The target is an EthD domain-containing protein from the leotiomyceta fungi, and the sequence shown may be a single domain of it. The site combines a helical stretch with neighbouring strands and loops, offering both hydrophobic and charged side chains.

Target sequence: MSITLTFLYPNDADATHDLEYYKNFHMPLMQKHWAKYGLKRWTVSELLPNTDGSPVPYVFYGVIELESAEQLQAAFADAAGDEMANDVKNYTSVKPAVLVGKIVRDVQL

Starting nanobody (VHH) sequence: QLQLVESGGGLVQAGGSMRLSCAASRNILADWIGWHRQAPGKQRELVAKIIVDATDYADSVKGRFTISRDNTKNTVYLQMNSLKVEDTAVYYCAAKLLFDRETYWGQGTQVTVSS

Folding the sequences together gives this model.
């Protein structure tokens, strides 16, 4: 059963973020290290402004899809995770919210 | 910040069963969480771990111990069956956050298996 990881980067008043680094360097670094753990796809999305002018709660998010929870466990145990964790300071000053999901329905149109 | 509190330890006769609980101060579904133990004069060793629904066990406890979770209570359990004197140790709940990979430890709970 496929697993999704979603990393949401908060729109905190004093936070700094570098979307270009995240999408062009950090996520390719993740792909380099996690391809062997059933990495199926990833995306990076920038949140668009709210139409009512209210602040968006996050500035951008990444979504990573893996084939199984077992492969997530193996990926997390890999020492390459230290390199990825140490890279976070290069693109954000805050910790992301991390959501783990199971894909319960998957329709290709 | 994450706080972990173990409970359920105590004295049990060999062949008996015991269930340990680890209550987390926040949701831990996405984080690696597990049980370690440290017997007198020995190094702390991993006993069981769980992430999402994937589990893994030390060879010495396979078939006797079961790790599980109750997401409604933010609690992880270690069911220990067919206990042996060699299982006597302080048992620690530990969590490793997916994002920062730092390990958080509980205070430990003593399990003593008498012959």
């Amino acid at each position: 059963m496929s697993i999704t990881l979603t990393f949401l980067y908060p729109n905190d008043a004093d936070a700094t973020h570098d979307l270009e680094y995240y999408k062009n360097f950090h996520m390719p670094l993740m792909q380099k290290h996690w391809a062997k753990y059933g990495l199926k796809r990833w995306t990076v999305s920038e949140l668009l402004p709210n139409t009512d002018g209210s602040p968006v709660p996050y500035v951008f998010y990444g979504v990573i899809e893996l084939e199984s929870a077992e492969q997530l466990q193996a990926a997390f145990a890999d020492a390459a995770g230290d390199e990825m964790a140490n890279d976070v300071k290069n693109y954000t000053s805050v910790k992301p919210a991390v959501l783990v999901g199971k894909i319960v329905r998957d329709v290709q149109l | 910040q994450l706080q972990l509190v173990e409970s359920g330890g105590g004295l049990v006769q060999a062949g008996g069963s015991m269930r340990l609980s680890c209550a987390a101060s926040r949701n831990i579904l996405a984080d690696w969480i597990g049980w370690h133990r440290q017997a007198p004069g020995k190094q702390r060793e991993l006993v069981a771990k769980i992430i999402v629904d994937a589990t893994d066990y030390a060879d010495s406890v396979k078939g006797r111990f079961t790790i599980s979770r109750d997401n409604t209570k933010n609690t992880v359990y270690l069911q220990m069956n067919s206990l042996k004197v060699e299982d006597t140790a302080v048992y620690y709940c530990a969590a490793k956050l997916l994002f920062d990979r730092e390990t958080y430890w509980g205070q430990g709970t003593q399990v003593t298996v008498s012959s």

All structures and binding outcomes here are computed predictions, not experimental measurements. Residues are numbered sequentially along each chain, not by an antibody scheme. Each candidate is compared with its parent, the best design up to that point.

## Candidate 1

The edits are I51->L/R101->F. In CDR2, I51 rests against target L72 and Q73. In CDR3, R101 forms a salt bridge with target D82, hydrogen-bonds to the backbone of F76 and D78, and touches G81. The candidate underperforms in silico and has no reliable pose. Phenylalanine cannot supply arginine's polar bonds, a plausible cause, although the edits are not separated here.

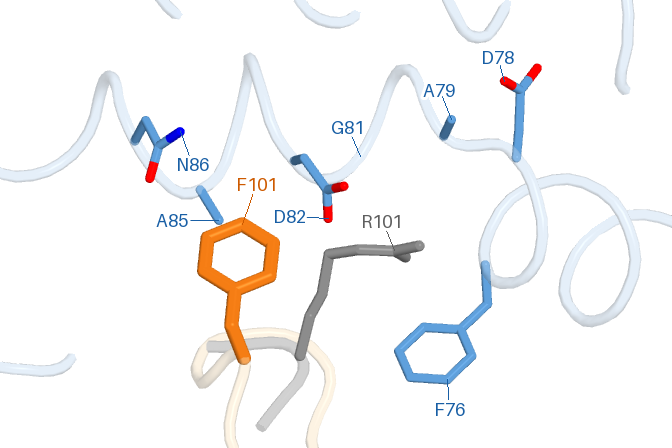
R101->F overlaid on the parent's pose near target F76, D78 and D82, with the old side chain gray, the new one orange and target residues blue. Only one of the repeated predictions is pictured each time, with dashes for its possible hydrogen bonds; the description keeps to bonds found in a majority of the models.

## Candidate 2

A54->H replaces a CDR2 alanine that lies against target A69 and E70 and makes a backbone hydrogen bond to Q73. Predicted affinity is lower. The binder is not confidently placed, perhaps because histidine is too bulky to sit so close to the helix.

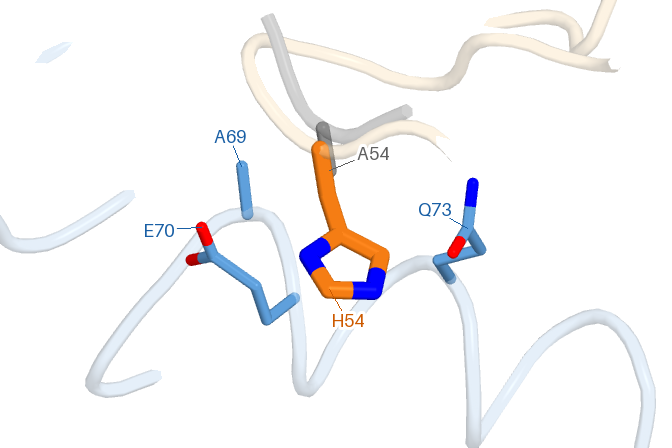
A54->H overlaid on the parent's pose beside target A69, E70 and Q73.

## Candidate 3

I51->L, now alone, reshapes the side chain touching target L72 and Q73. Predicted binding is about the same, and the edit is not kept. Leucine retains both contacts and adds target F76, while binder W32 reaches target A77 and binder L98 reaches target F7. This neutral result points to R101->F as the likely liability in candidate 1.

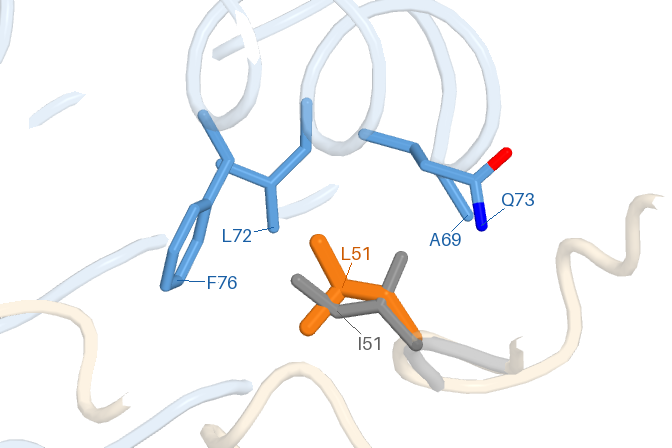
I51->L among target A69, L72, Q73 and F76.

## Candidate 4

D53->G removes the CDR2 carboxylate that pairs with target K102. This candidate comes out behind in the prediction, with its placement uncertain. Losing the salt bridge is a likely reason, and glycine may also loosen the loop.

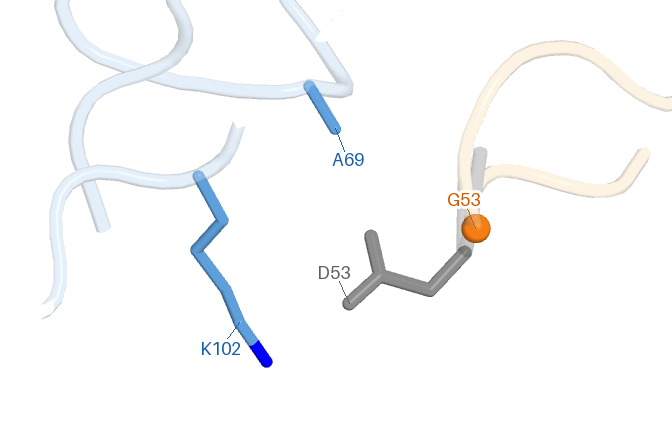
D53->G with target A69 and K102.

## Candidate 5

R101->Y exchanges the arginine that bonds to target D82 and the backbone of F76 and D78. The predicted effect is negative, and no dependable pose emerges. Tyrosine can donate a hydrogen bond, but probably cannot stand in for a charged group that donates several at once.

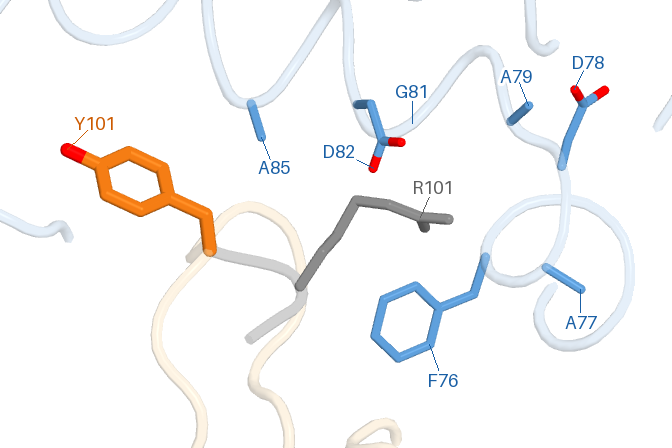
R101->Y near target F76, D78, G81 and D82.

## Candidate 6

K49->M/F99->V alters a CDR2 lysine lying against target Q73 and a CDR3 phenylalanine touching target F7, V88, K95 and P96. The candidate is predicted to bind far better and becomes the parent. M49 still meets Q73, while V99 covers target P96 and V98. Methionine may avoid the cost of partly burying a charge, and valine may fit more easily, but this comparison cannot divide the credit.

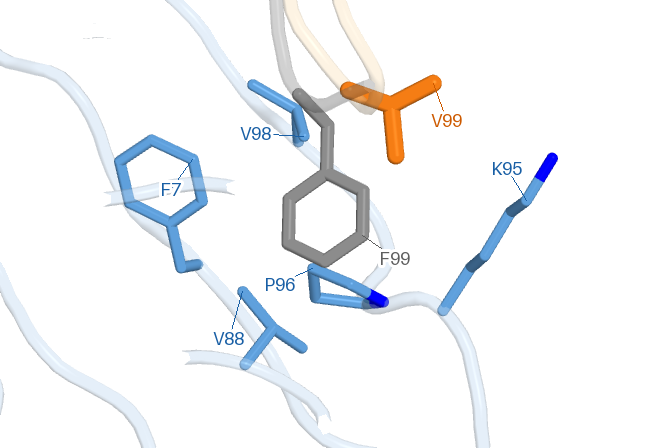
F99->V with target F7, V88, K95, P96 and V98.

## Candidate 7

L98->Y/D100->E changes two CDR3 residues: the leucine contacts target F76 and V98, and the aspartate forms a salt bridge with target K95. Predicted affinity is much lower, and the binding geometry is unresolved. Tyrosine may crowd the hydrophobic patch, or the longer acid may misalign the charge pair; either or both could be responsible.

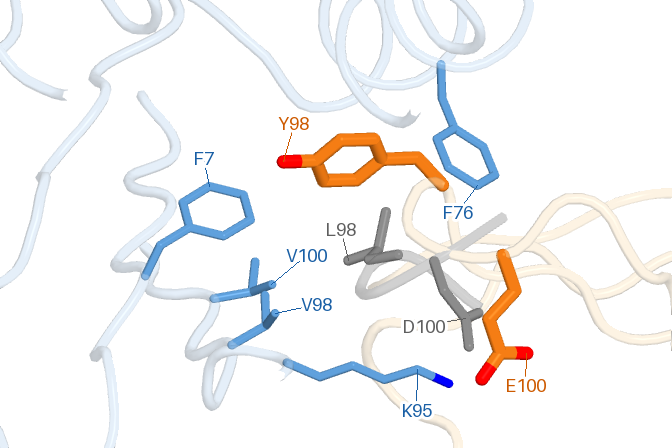
L98->Y/D100->E overlaid on the parent's pose near target F76, K95 and V98.

## Candidate 8

I51->L is applied to the parent carrying M49 and V99, where isoleucine still touches target L72 and Q73. The candidate outperforms its parent in silico and is carried forward. Leucine again adds target F76, which probably improves hydrophobic packing. Since the same edit is neutral in candidate 3, its value appears to depend on the surrounding residues.

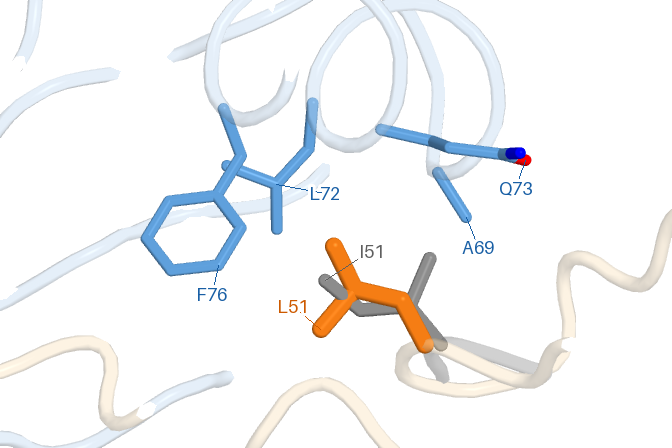
I51->L beside target L72, Q73 and F76.

## Candidate 9

M49->K returns lysine in place of the methionine against target Q73. The predicted effect is strongly negative. Lysine also touches Q73, and binder A54 gains a backbone hydrogen bond to it, but binder L51 loses target F76. This single edit shows that M49 matters in this background, possibly because an uncharged side chain lets CDR2 settle better against the helix.

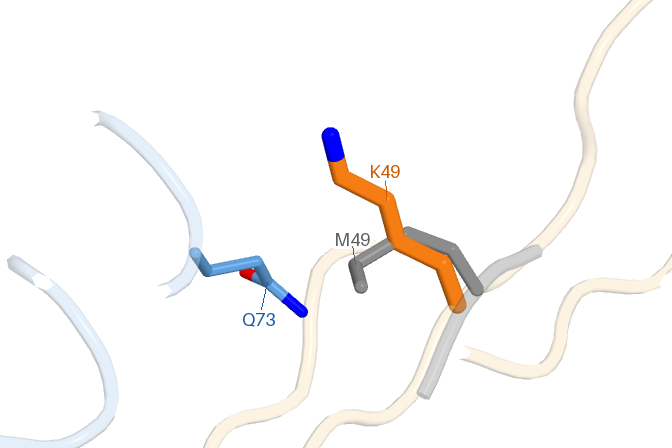
M49->K next to target Q73.

## Candidate 10

A54->N/R101->H replaces the alanine against target A69 and E70, along with the arginine that bonds to target D82 and the backbone of F76, D78 and G81. The pair comes out far behind in the prediction and yields no trustworthy pose. Asparagine may crowd the helix, and the short, mostly neutral histidine is unlikely to reproduce arginine's bonds. Their separate costs are unknown.

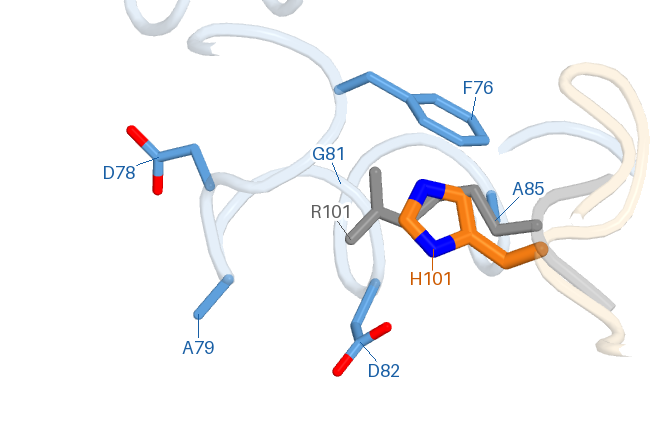
R101->H near target F76, D78, G81 and D82.

## Candidate 11

W32->E puts an acid in place of the CDR1 tryptophan that leans on target F76. Predicted affinity is higher, making this the new parent. Glutamate keeps the F76 contact, binder A54 now rests on target Q73, and binder A30 leaves target V100. Removing the large ring may let the binder reseat, though the contacts do not clearly explain the gain.

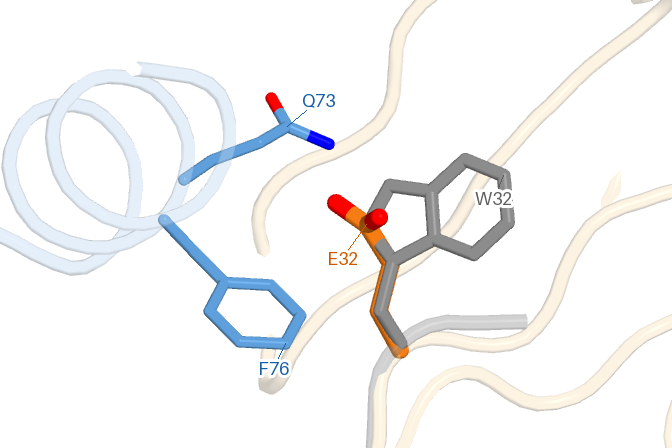
W32->E with target Q73 and F76.

## Candidate 12

R101->G deletes the side chain that lies across target F76 and G81, pairs with D82 and bonds to the target backbone. The design is predicted to bind far worse. Glycine makes no persistent contact, and a new hydrogen bond from binder K96 to the F76 backbone evidently does not compensate. Arginine appears to act as an anchor here.

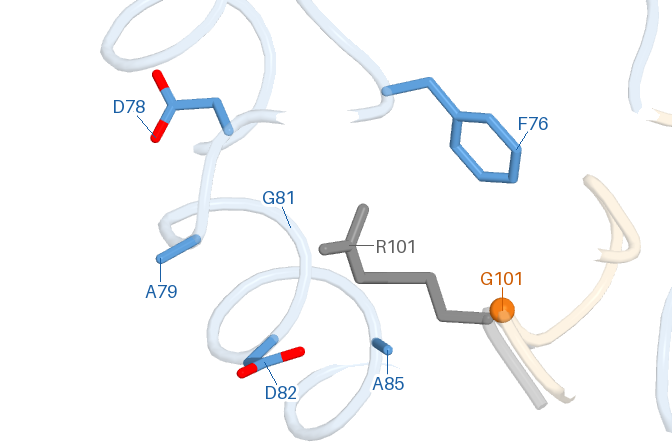
R101->G beside target F76, D78, G81 and D82.

## Candidate 13

K96->R swaps one basic residue for another at a CDR3 position touching target F76. Predicted affinity is essentially unchanged, so the parent stays. Arginine keeps F76 and adds a salt bridge with target D82; binder A30 and V99 gain target V98 and K95, respectively. Because binder R101 already pairs with D82 in the parent, a second partner may add little.

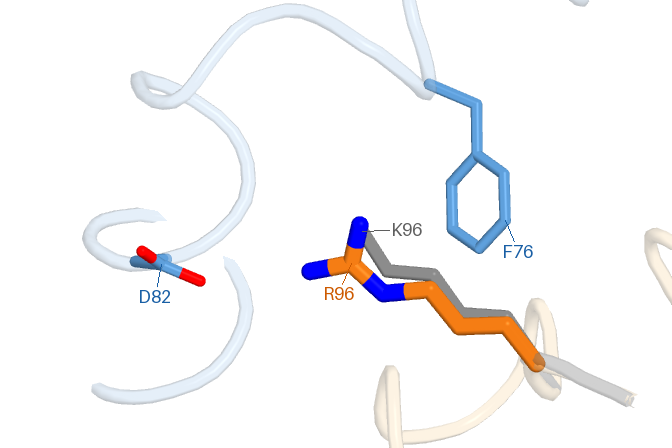
K96->R with target F76 and D82.

## Candidate 14

A54->F enlarges the residue lying against target A69, E70 and Q73. It underperforms in silico by a wide margin. The ring touches the same residues, but binder E32 and L51 lose target F76, and binder M49 loses Q73. The added bulk probably levers these neighbours off the helix, consistent with the histidine result at this position.

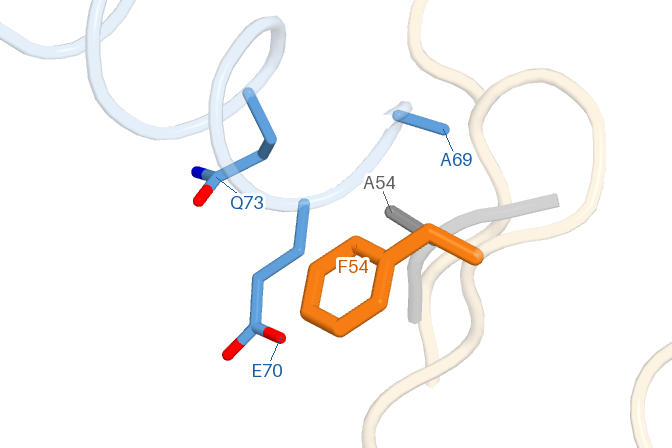
A54->F against target A69, E70 and Q73.

## Candidate 15

E32->L substitutes a hydrophobic side chain for the glutamate on target F76. The candidate is predicted to bind worse. Leucine holds that contact, binder A30 and L98 gain target V100 and V98, respectively, and binder R101 adds a hydrogen bond to the target G81 backbone. These gains leave the decline unexplained, although the position may suit a polar residue.

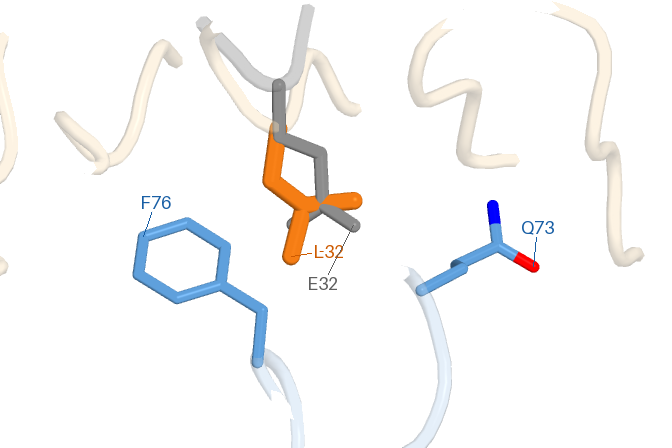
E32->L near target Q73 and F76.

## Candidate 16

L29->I/D56->G changes a CDR1 leucine that grazes target V100 and a CDR2 aspartate that only brushes target Q73. The candidate comes out about level in the prediction and is not retained. Neither new residue keeps a consistent contact, suggesting that both positions are peripheral.

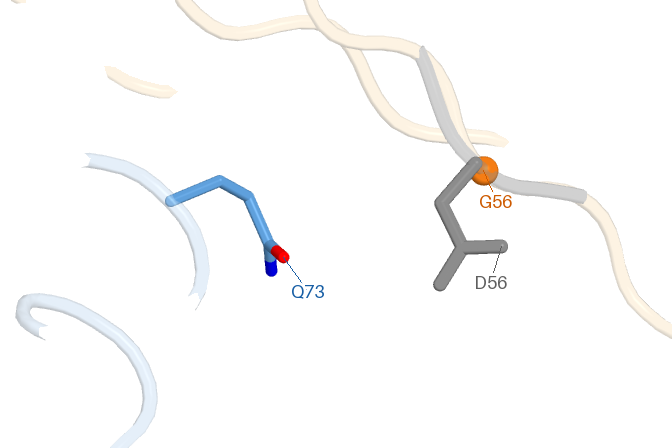
D56->G with target Q73.

## Candidate 17

V99->W places a large aromatic where valine covers target P96 and V98. Predicted affinity is far lower. Tryptophan contacts target F7 and V88 instead, as the starting phenylalanine does. Binder V52 gains target K102, but binder L51 and R101 lose their packing against target F76. A large ring here may pull the binder away from its fit on the helix.

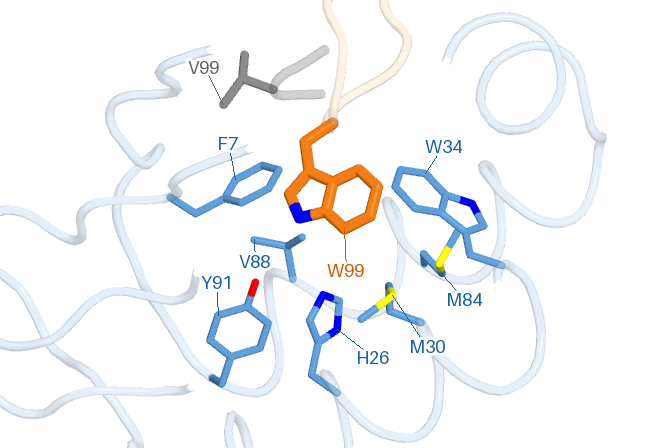
V99->W among target F7, W34, M84, V88 and Y91.

## Final design and site preferences

The best design overall is candidate 11, which carries W32->E/K49->M/I51->L/F99->V. It is predicted to bind far better than the start, with moderate confidence in the modelled interface.

Final sequence: QLQLVESGGGLVQAGGSMRLSCAASRNILADEIGWHRQAPGKQRELVAMILVDATDYADSVKGRFTISRDNTKNTVYLQMNSLKVEDTAVYYCAAKLLVDRETYWGQGTQVTVSS

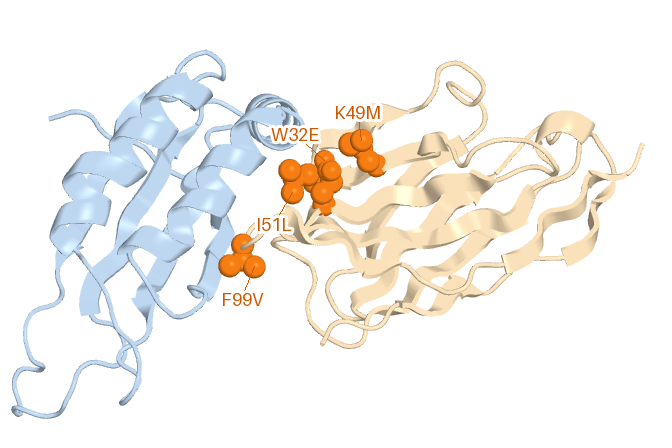
The final complex, with the target pale blue, the binder pale orange and side chains that differ from the start as orange spheres.

The predictions favor a binder that surrounds target F76, here with E32, L51, K96, L98 and R101. Along the helix, they prefer methionine to lysine at binder position 49, leucine at 51 once M49 and V99 are present, and a small alanine at 54. Glutamate is preferred to tryptophan or leucine at 32, and compact valine to tryptophan at 99.

Charge pairs flank this packing. Binder R101, which engages target D82 and the nearby backbone, is the best supported, followed by binder D53 with target K102. Binder D100 pairs with target K95, but its contribution is not separated from that of binder L98. The predictions disfavor replacing R101, removing the acid at 53, and adding bulk at 54 or 99, and they do not reliably reward extra contacts alone.